The target is YdaS, a DNA-binding transcriptional regulator of the Cro superfamily from Hyphomicrobiales, or possibly one domain of it. Its site is a largely helical patch where valines and a phenylalanine are flanked by an arginine, a lysine and an aspartate.

Target sequence: MNVVLAFALRKAGGRIALAKKLNISPQAISQWREVPVHRVLEIERITGLSRSDLRPDIYPPHDDPRSVA

Starting design, an 88-residue minibinder: SLEEEIEEAEDLIKEAEKNKDESKFDEMMMKTIKLIMRIPDPEIEEAFERFMEKLEHTEDEINNLIEFLKEMLKILKKKLKKKKKKKN

In silico complex, binder last:
């Protein structure tokens, strides 16, 4: 799994906590290499990490004062 | 450039040591993550995984981040040394 996904998991309270919030198994999360495209906005809501931080390849970075460059 | 990434890592270490304010951990972590993502390196990614696992067992998050940043800095300097040898 990539580094931003690992941090998103911590922000959510861990793999089990995120799995509960997403209504999926913790095992499903264990297979992720990166935040899945269809989960980005939901994980943004859960963790507070911006969609452009979670998947910059899909969501271009924004000029956000809270986004430290 | 690798030199710029090394300077940025050094600046992050200085900022973290200066404040040691746990309320700044998330901000410092995102800066660290953005740096890692610019330098895809399996050794750095493995070190980051070990650091993240260690965080589950500590409340001293800033000091653990500093330890990781120093380890990453060593890896980056090793890469720079190897890059300079190939230019000769």
């Amino acid at each position: 799994m990539n580094v931003v996904l690992a941090f998103a998991l911590r922000k959510a309270g861990g793999r089990i906590a995120l799995a509960k919030k997403l209504n999926i198994s913790p095992q499903a999360i264990s297979q992720w290499r990166e935040v899945p495209v269809h989960r980005v906005l939901e994980i943004e809501r859960i963790t507070g990490l911006s969609r452009s931080d979670l998947r910059p390849d899909i969501y271009p970075p924004h000029d956000d004062p809270r986004s430290v460059a | 450039s690798l030199e710029e990434e090394i300077e940025e890592a050094e600046d992050l270490i200085k900022e973290a040591e200066k404040n040691k304010d746990e309320s700044k951990f998330d901000e410092m972590m995102m800066k660290t993550i953005k740096l890692i993502m610019r330098i895809p390196d399996p050794e750095i990614e493995e070190a980051f995984e070990r650091f993240m696992e260690k965080l589950e067992h500590t409340e001293d998050e800033i000091n653990n981040l500093i330890e990781f940043l120093k380890e990453m800095l060593k890896i980056l300097k090793k890469k720079l040394k190897k890059k300079k040898k190939k230019k000769n």

The binder's second and third helices cover target Val3, Val4 and Phe7 with mostly hydrophobic side chains. Binder Asp26, Lys34 and Glu61 form salt bridges with target Lys11, Asp53 and Arg10, respectively.

Each round makes replacements in the parent, the best binder so far. Residues are the binder's unless marked as the target's. All structures and outcomes are computed rather than measured, and may be mistaken.

Q: What happens with Asp26 to Leu and Lys34 to Trp, both in helix 2?

A: The design ranks far worse than the parent. Hydrophobic side chains cannot keep the salt bridges to target Lys11 and Asp53, a likely cost, though the complex is too uncertain to show new contacts.

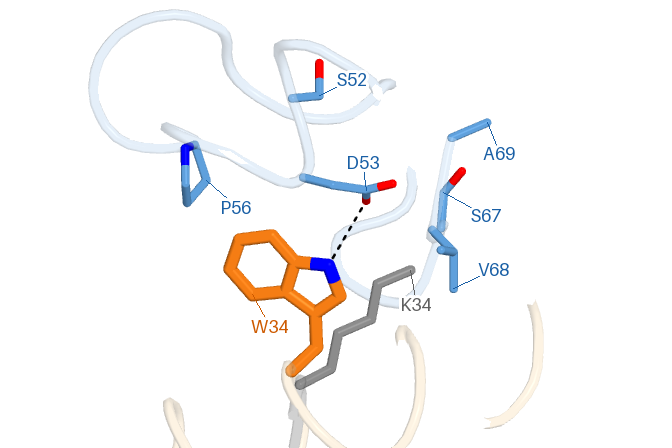
Lys34 to Trp near target Asp53 and Pro56, with the old side chain gray, the new one orange and target residues blue. Throughout, dashed lines are the polar contacts of just the one model drawn; only those that persist from model to model count as bonds in the text.

Q: How do Asp26 to Val and, in helix 4, Glu61 to Trp fare?

A: The predicted effect is strongly negative. The carboxylates that paired with target Lys11 and Arg10 are both gone. Lost charge pairing may be responsible, but the binder cannot be placed reliably.

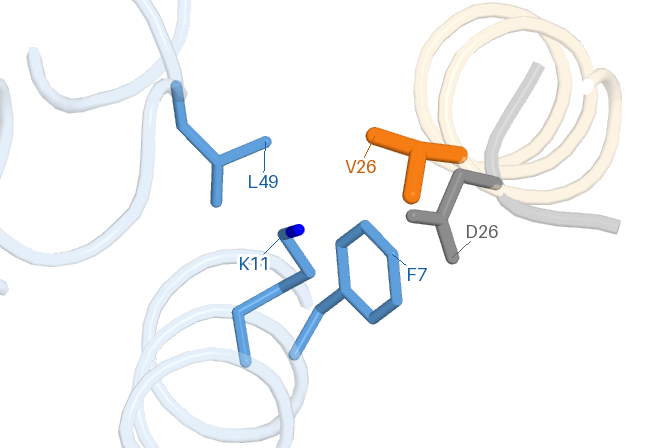
Asp26 to Val near target Phe7, Lys11 and Leu49.

Q: What about Phe48 to Leu, in helix 3, with Glu61 to Gln?

A: This pair ranks worse. Leu48 still meets target Val3, while Gln61 trades the salt bridge with target Arg10 for a hydrogen bond. Ile36 also loses target Val3 and Met52 loses target Arg10, suggesting a looser fit.

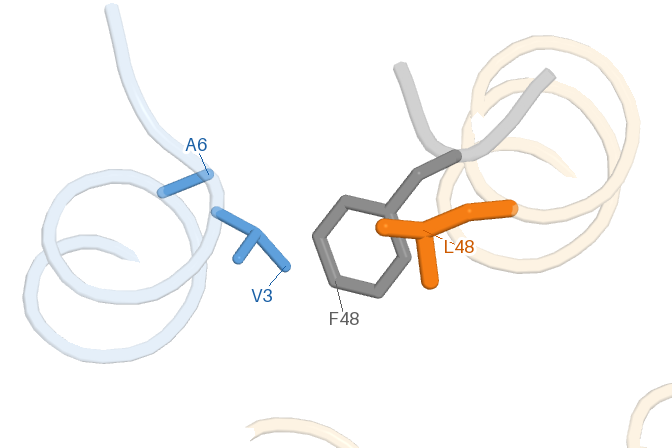
Phe48 to Leu beside target Val3 and Ala6.

Q: What follows from Asp26 to Val and Met30 to Lys, in helix 2?

A: They are predicted to be very damaging. In the parent, Met30 lies against target Phe7, Leu49 and Asp53. A charge in that partly oily spot, plus the lost bridge to target Lys11, could explain it, although no dependable arrangement emerges.

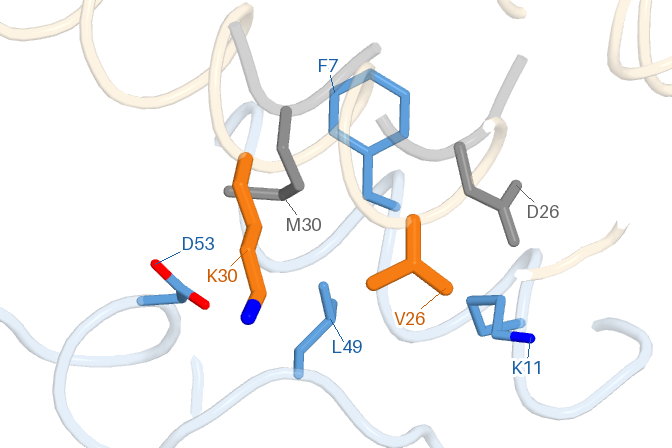
Met30 to Lys and Asp26 to Val near target Phe7, Lys11, Leu49 and Asp53.

Q: How do Lys31 to Ile, in helix 2, and Met52 to Val, in helix 3, compare with the parent?

A: They rank far worse. Lys31 has no lasting target contact, whereas Met52 reaches target Arg10. Valine is shorter and less suited to helices, but the new complex is too doubtful to confirm a cause.

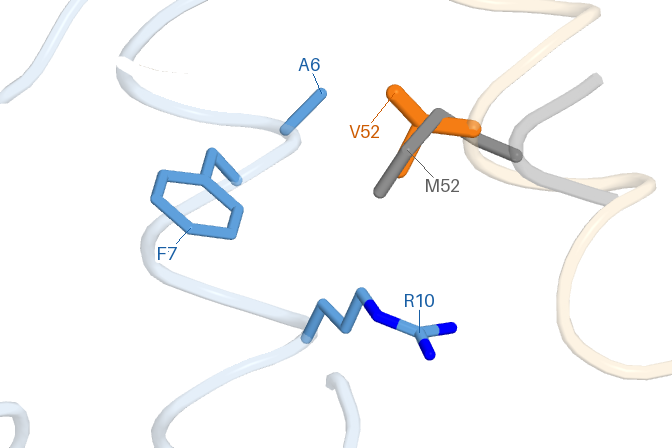
Met52 to Val near target Ala6, Phe7 and Arg10.

Q: What if helix 3 takes Phe48 to Asn and Leu55 to Val?

A: The predicted effect is negative. The original residues rest against target Val3 and Arg10, respectively, and their smaller successors only graze them, probably burying less nonpolar surface.

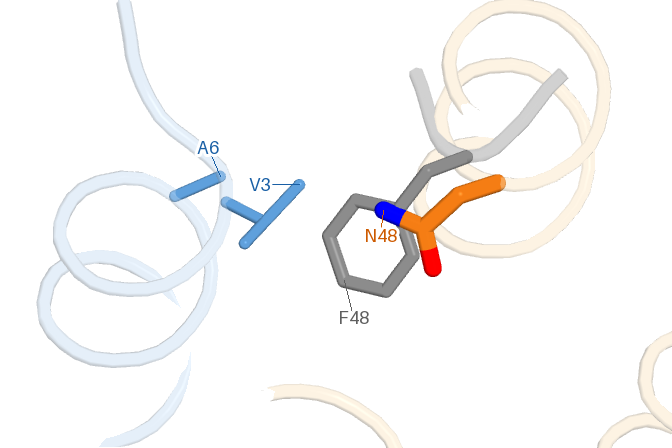
Phe48 to Asn beside target Val3 and Ala6.

Q: And Lys34 to Phe with Leu55 to Ala?

A: The design ranks worse. Phe34 gives up the salt bridge and merely brushes target Asp53, Pro56 and Val68. Ala55 has a backbone hydrogen bond with target Arg10 in place of leucine's packing. Phe25 gains target Phe7, but Asp26 loses it and Ile36 leaves target Val3.

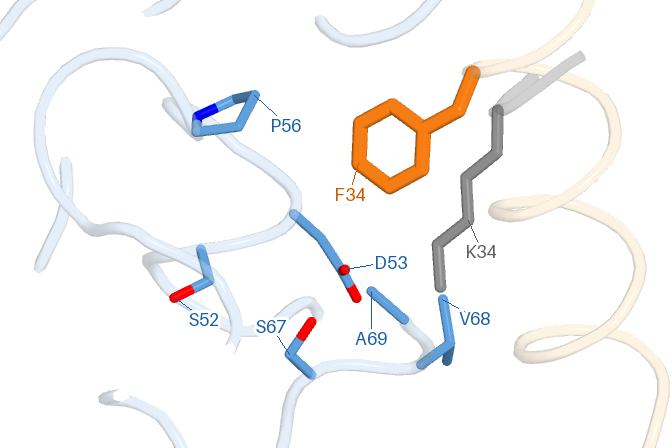
Lys34 to Phe near target Asp53, Pro56 and Val68.

Q: What comes of Lys34 to Trp and Leu55 to Lys?

A: The combination is predicted to be damaging. Trp34 hardly reaches target Asp53, and Lys55 drops the contact with target Arg10, perhaps because both are positive. Phe25 again finds target Phe7, while Asp26 loses packing against target Phe7 and Lys11, and Met30 against target Leu49.

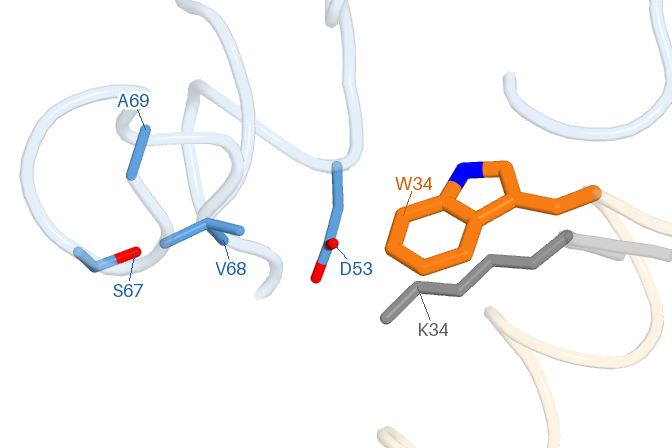
Lys34 to Trp near target Asp53 and Val68.

Q: How do Ile36 to Gln, in helix 2, and Glu49 to Asn, in helix 3, turn out?

A: They rank far worse. Polar Gln36 only skims target Val3, which isoleucine covers, and position 49 makes no steady contact either way. These small changes do not explain so large a fall.

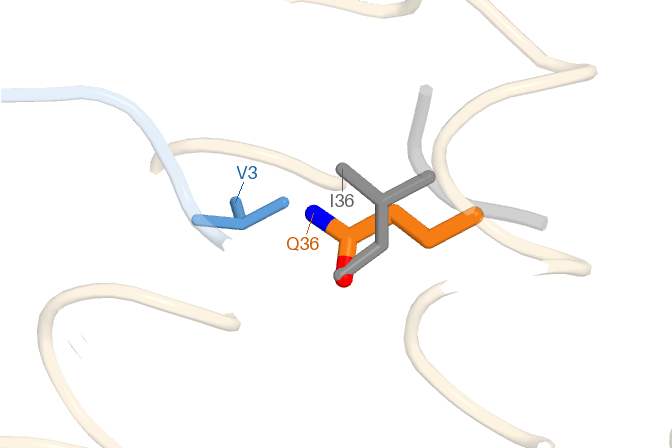
Ile36 to Gln beside target Val3.

Q: What happens when Lys31 to Ile joins Glu61 to Gln?

A: The predicted effect is strongly negative. Position 31 stays off the target, and the salt bridge to target Arg10 again becomes a hydrogen bond. The charge seems to matter, though Ile31 may impose a cost within the binder.

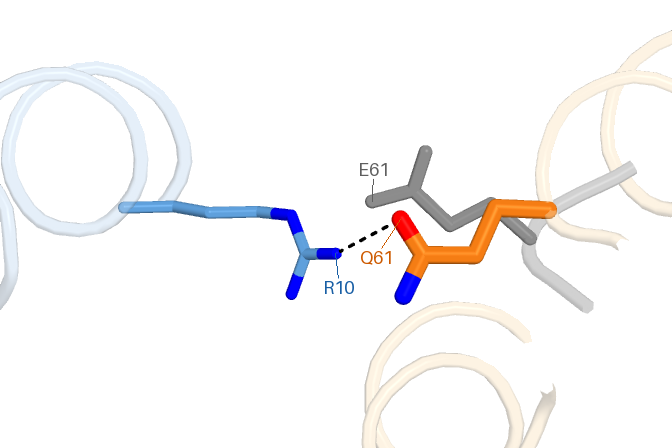
Glu61 to Gln beside target Arg10.

Q: What about Met37 to Arg, in helix 2, and Lys87 to Asn, in helix 4?

A: The design ranks better and becomes the parent. Met37 touches target Val3, whereas Arg37 lies along target Val4 and Pro56 and hydrogen-bonds to the backbone of target Asp53. Arginine's nonpolar stem and polar tip plausibly suit this mixed surface. Position 87 has no steady contact, but its share is not isolated.

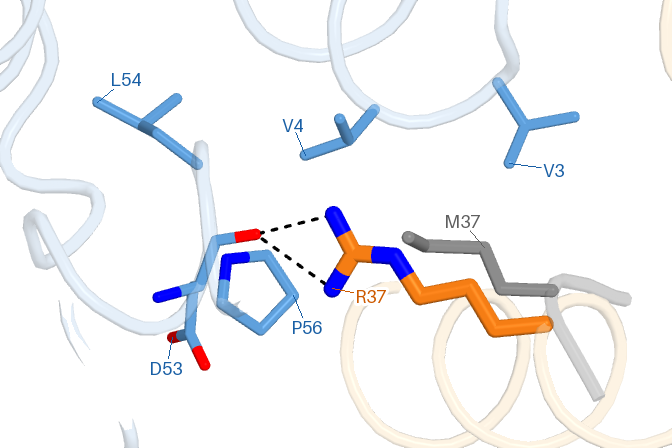
Met37 to Arg among target Val3, Val4, Asp53 and Pro56.

Q: How do Met52 to Leu and Glu61 to Arg fare?

A: They are predicted to be very damaging. Met52 touches target Ala6 and Arg10 in this parent, and Leu52 keeps only the alanine. Arg61 puts a positive charge beside target Arg10, probably turning attraction into repulsion.

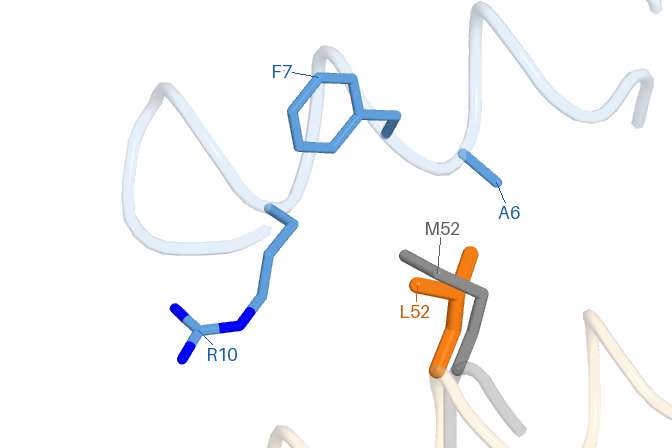
Met52 to Leu near target Ala6, Phe7 and Arg10.

Q: What if helix 2 takes Arg37 to Trp and Arg38 to Glu?

A: The result ranks worse. Trp37 covers target Val3, Val4 and Pro56 but lacks the hydrogen bond to the backbone of target Asp53, so bulk may be a poor substitute. Position 38 reverses charge without engaging the target.

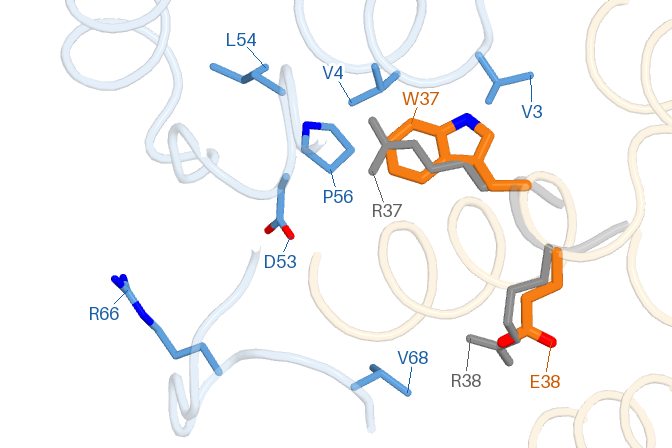
Arg37 to Trp and Arg38 to Glu, with target Val3, Val4, Asp53 and Pro56.

Q: And Asp26 to Gln with Arg38 to Val?

A: The predicted effect is negative. Gln26 touches target Phe7 and Leu49 and hydrogen-bonds to target Lys11 and the backbone of target Gly48. Phe25 gains target Phe7, and position 38 remains uninvolved. The added contacts apparently fail to repay the lost salt bridge.

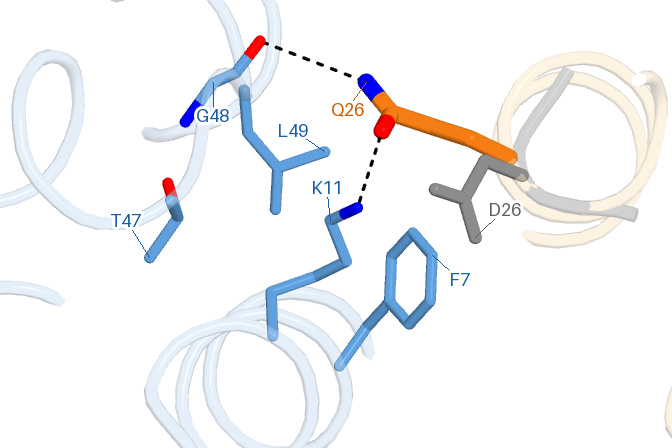
Asp26 to Gln near target Phe7, Lys11, Gly48 and Leu49.

Q: What follows from Met29 to Val, in helix 2, and Glu49 to Leu?

A: The pair is predicted to be advantageous, and both are carried forward. Val29 keeps the contact with target Phe7, and binder Leu49 now brushes target Met1, Asn2 and Ala6. Glu45 gains target Val3 as Ile36 loses it, and Met52 shifts from target Arg10 to target Phe7. Helix 3 may settle more snugly on the hydrophobic patch.

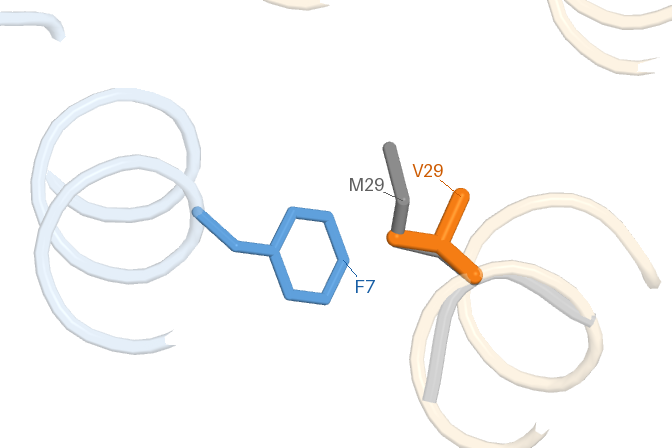
Met29 to Val beside target Phe7.

Q: What do Glu10 to Gln, in helix 1, and Asn19 to Gly, in a loop, do?

A: They are predicted to be tolerated, ranking about level with the parent, which is retained. Neither position engages the target before or after.

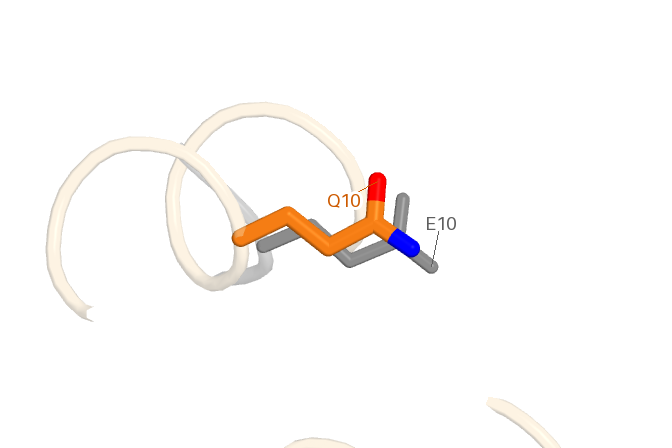
Glu10 to Gln, with no target residue near enough to draw.

Q: How does helix 3 respond to Glu45 to Phe and Phe48 to Trp?

A: The design ranks far worse. Both positions still touch target Val3, with Trp48 adding a hydrogen bond to its backbone and Phe45 reaching target Met1 and Asn2. The contacts do not explain the drop, though two large rings might crowd the site.

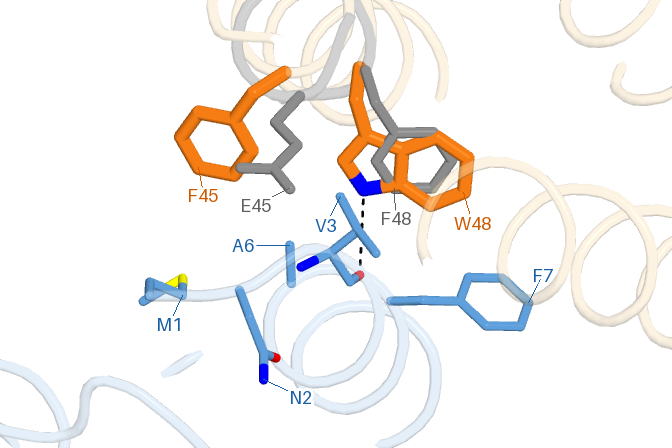
Glu45 to Phe and Phe48 to Trp near target Met1, Asn2 and Val3.

Q: What about Asp26 to Tyr and Arg37 to Tyr?

A: The predicted effect is strongly negative. Tyr26 stays against target Phe7 and Lys11 without the salt bridge. Tyr37 meets only target Val3, giving up target Val4, Pro56 and the backbone hydrogen bond. Losing both polar anchors is the likely reason.

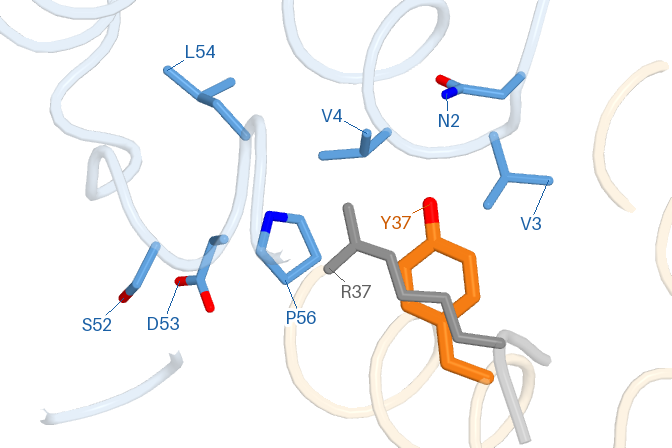
Arg37 to Tyr among target Val3, Val4, Asp53 and Pro56.

Q: What comes of Glu3 to Pro, in helix 1, and Lys34 to Arg?

A: The design ranks better, and both replacements are kept. Arg34 preserves the salt bridge to target Asp53, where its broad charged group may pair more readily. Position 3 stays clear of the target. With the contacts unchanged, neither replacement can take sole credit.

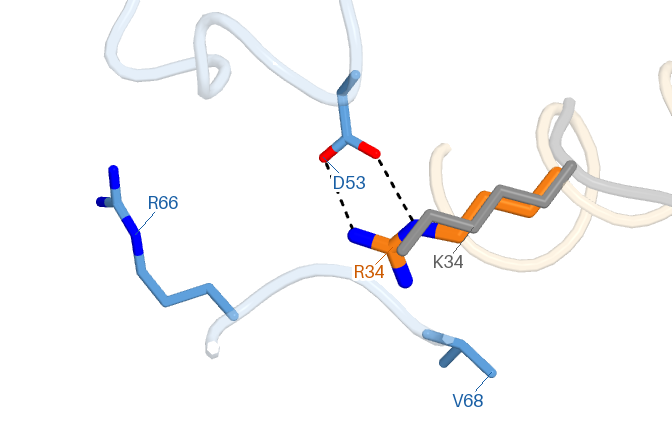
Lys34 to Arg near target Asp53, Arg66 and Val68.

The best design overall is: SLPEEIEEAEDLIKEAEKNKDESKFDEMVMKTIRLIRRIPDPEIEEAFLRFMEKLEHTEDEINNLIEFLKEMLKILKKKLKKKKKKNN

It carries Glu3 to Pro, Met29 to Val, Lys34 to Arg, Met37 to Arg, Glu49 to Leu and Lys87 to Asn. It ranks far better than the start, and its interface is predicted with confidence.

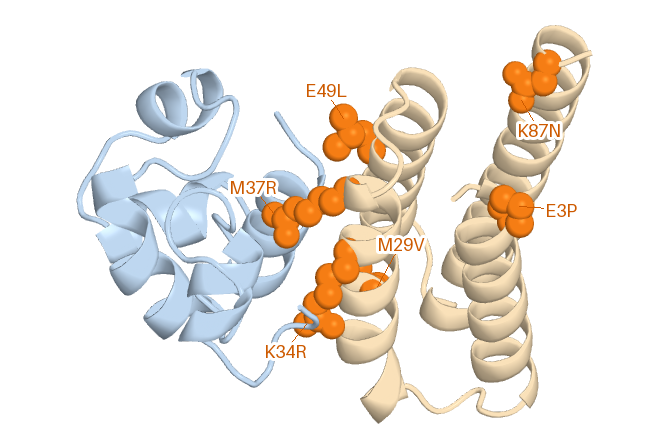
The final complex, with the target pale blue, the binder pale orange and side chains that differ from the start as orange spheres.

Against this target, the predictions favor a hydrophobic center with matched charges around it. Binder Val29, Met30, Ile33, Phe48 and Met52 cover target Val3, Val4, Ala6 and Phe7, with Glu45 and binder Leu49 at the edge and Leu55 against target Arg10. They favor acids at 26 and 61, facing target Lys11 and Arg10, a positive residue at 34 for target Asp53, and arginine at 37, which both packs and bonds to the target's backbone. Since replacements come in pairs, each preference is an inference. The predictions argue against neutralizing or reversing those salt bridges, putting smaller or polar residues at 30, 48, 52 and 55, and adding aromatic bulk at 26, 34, 37, 45 or 48.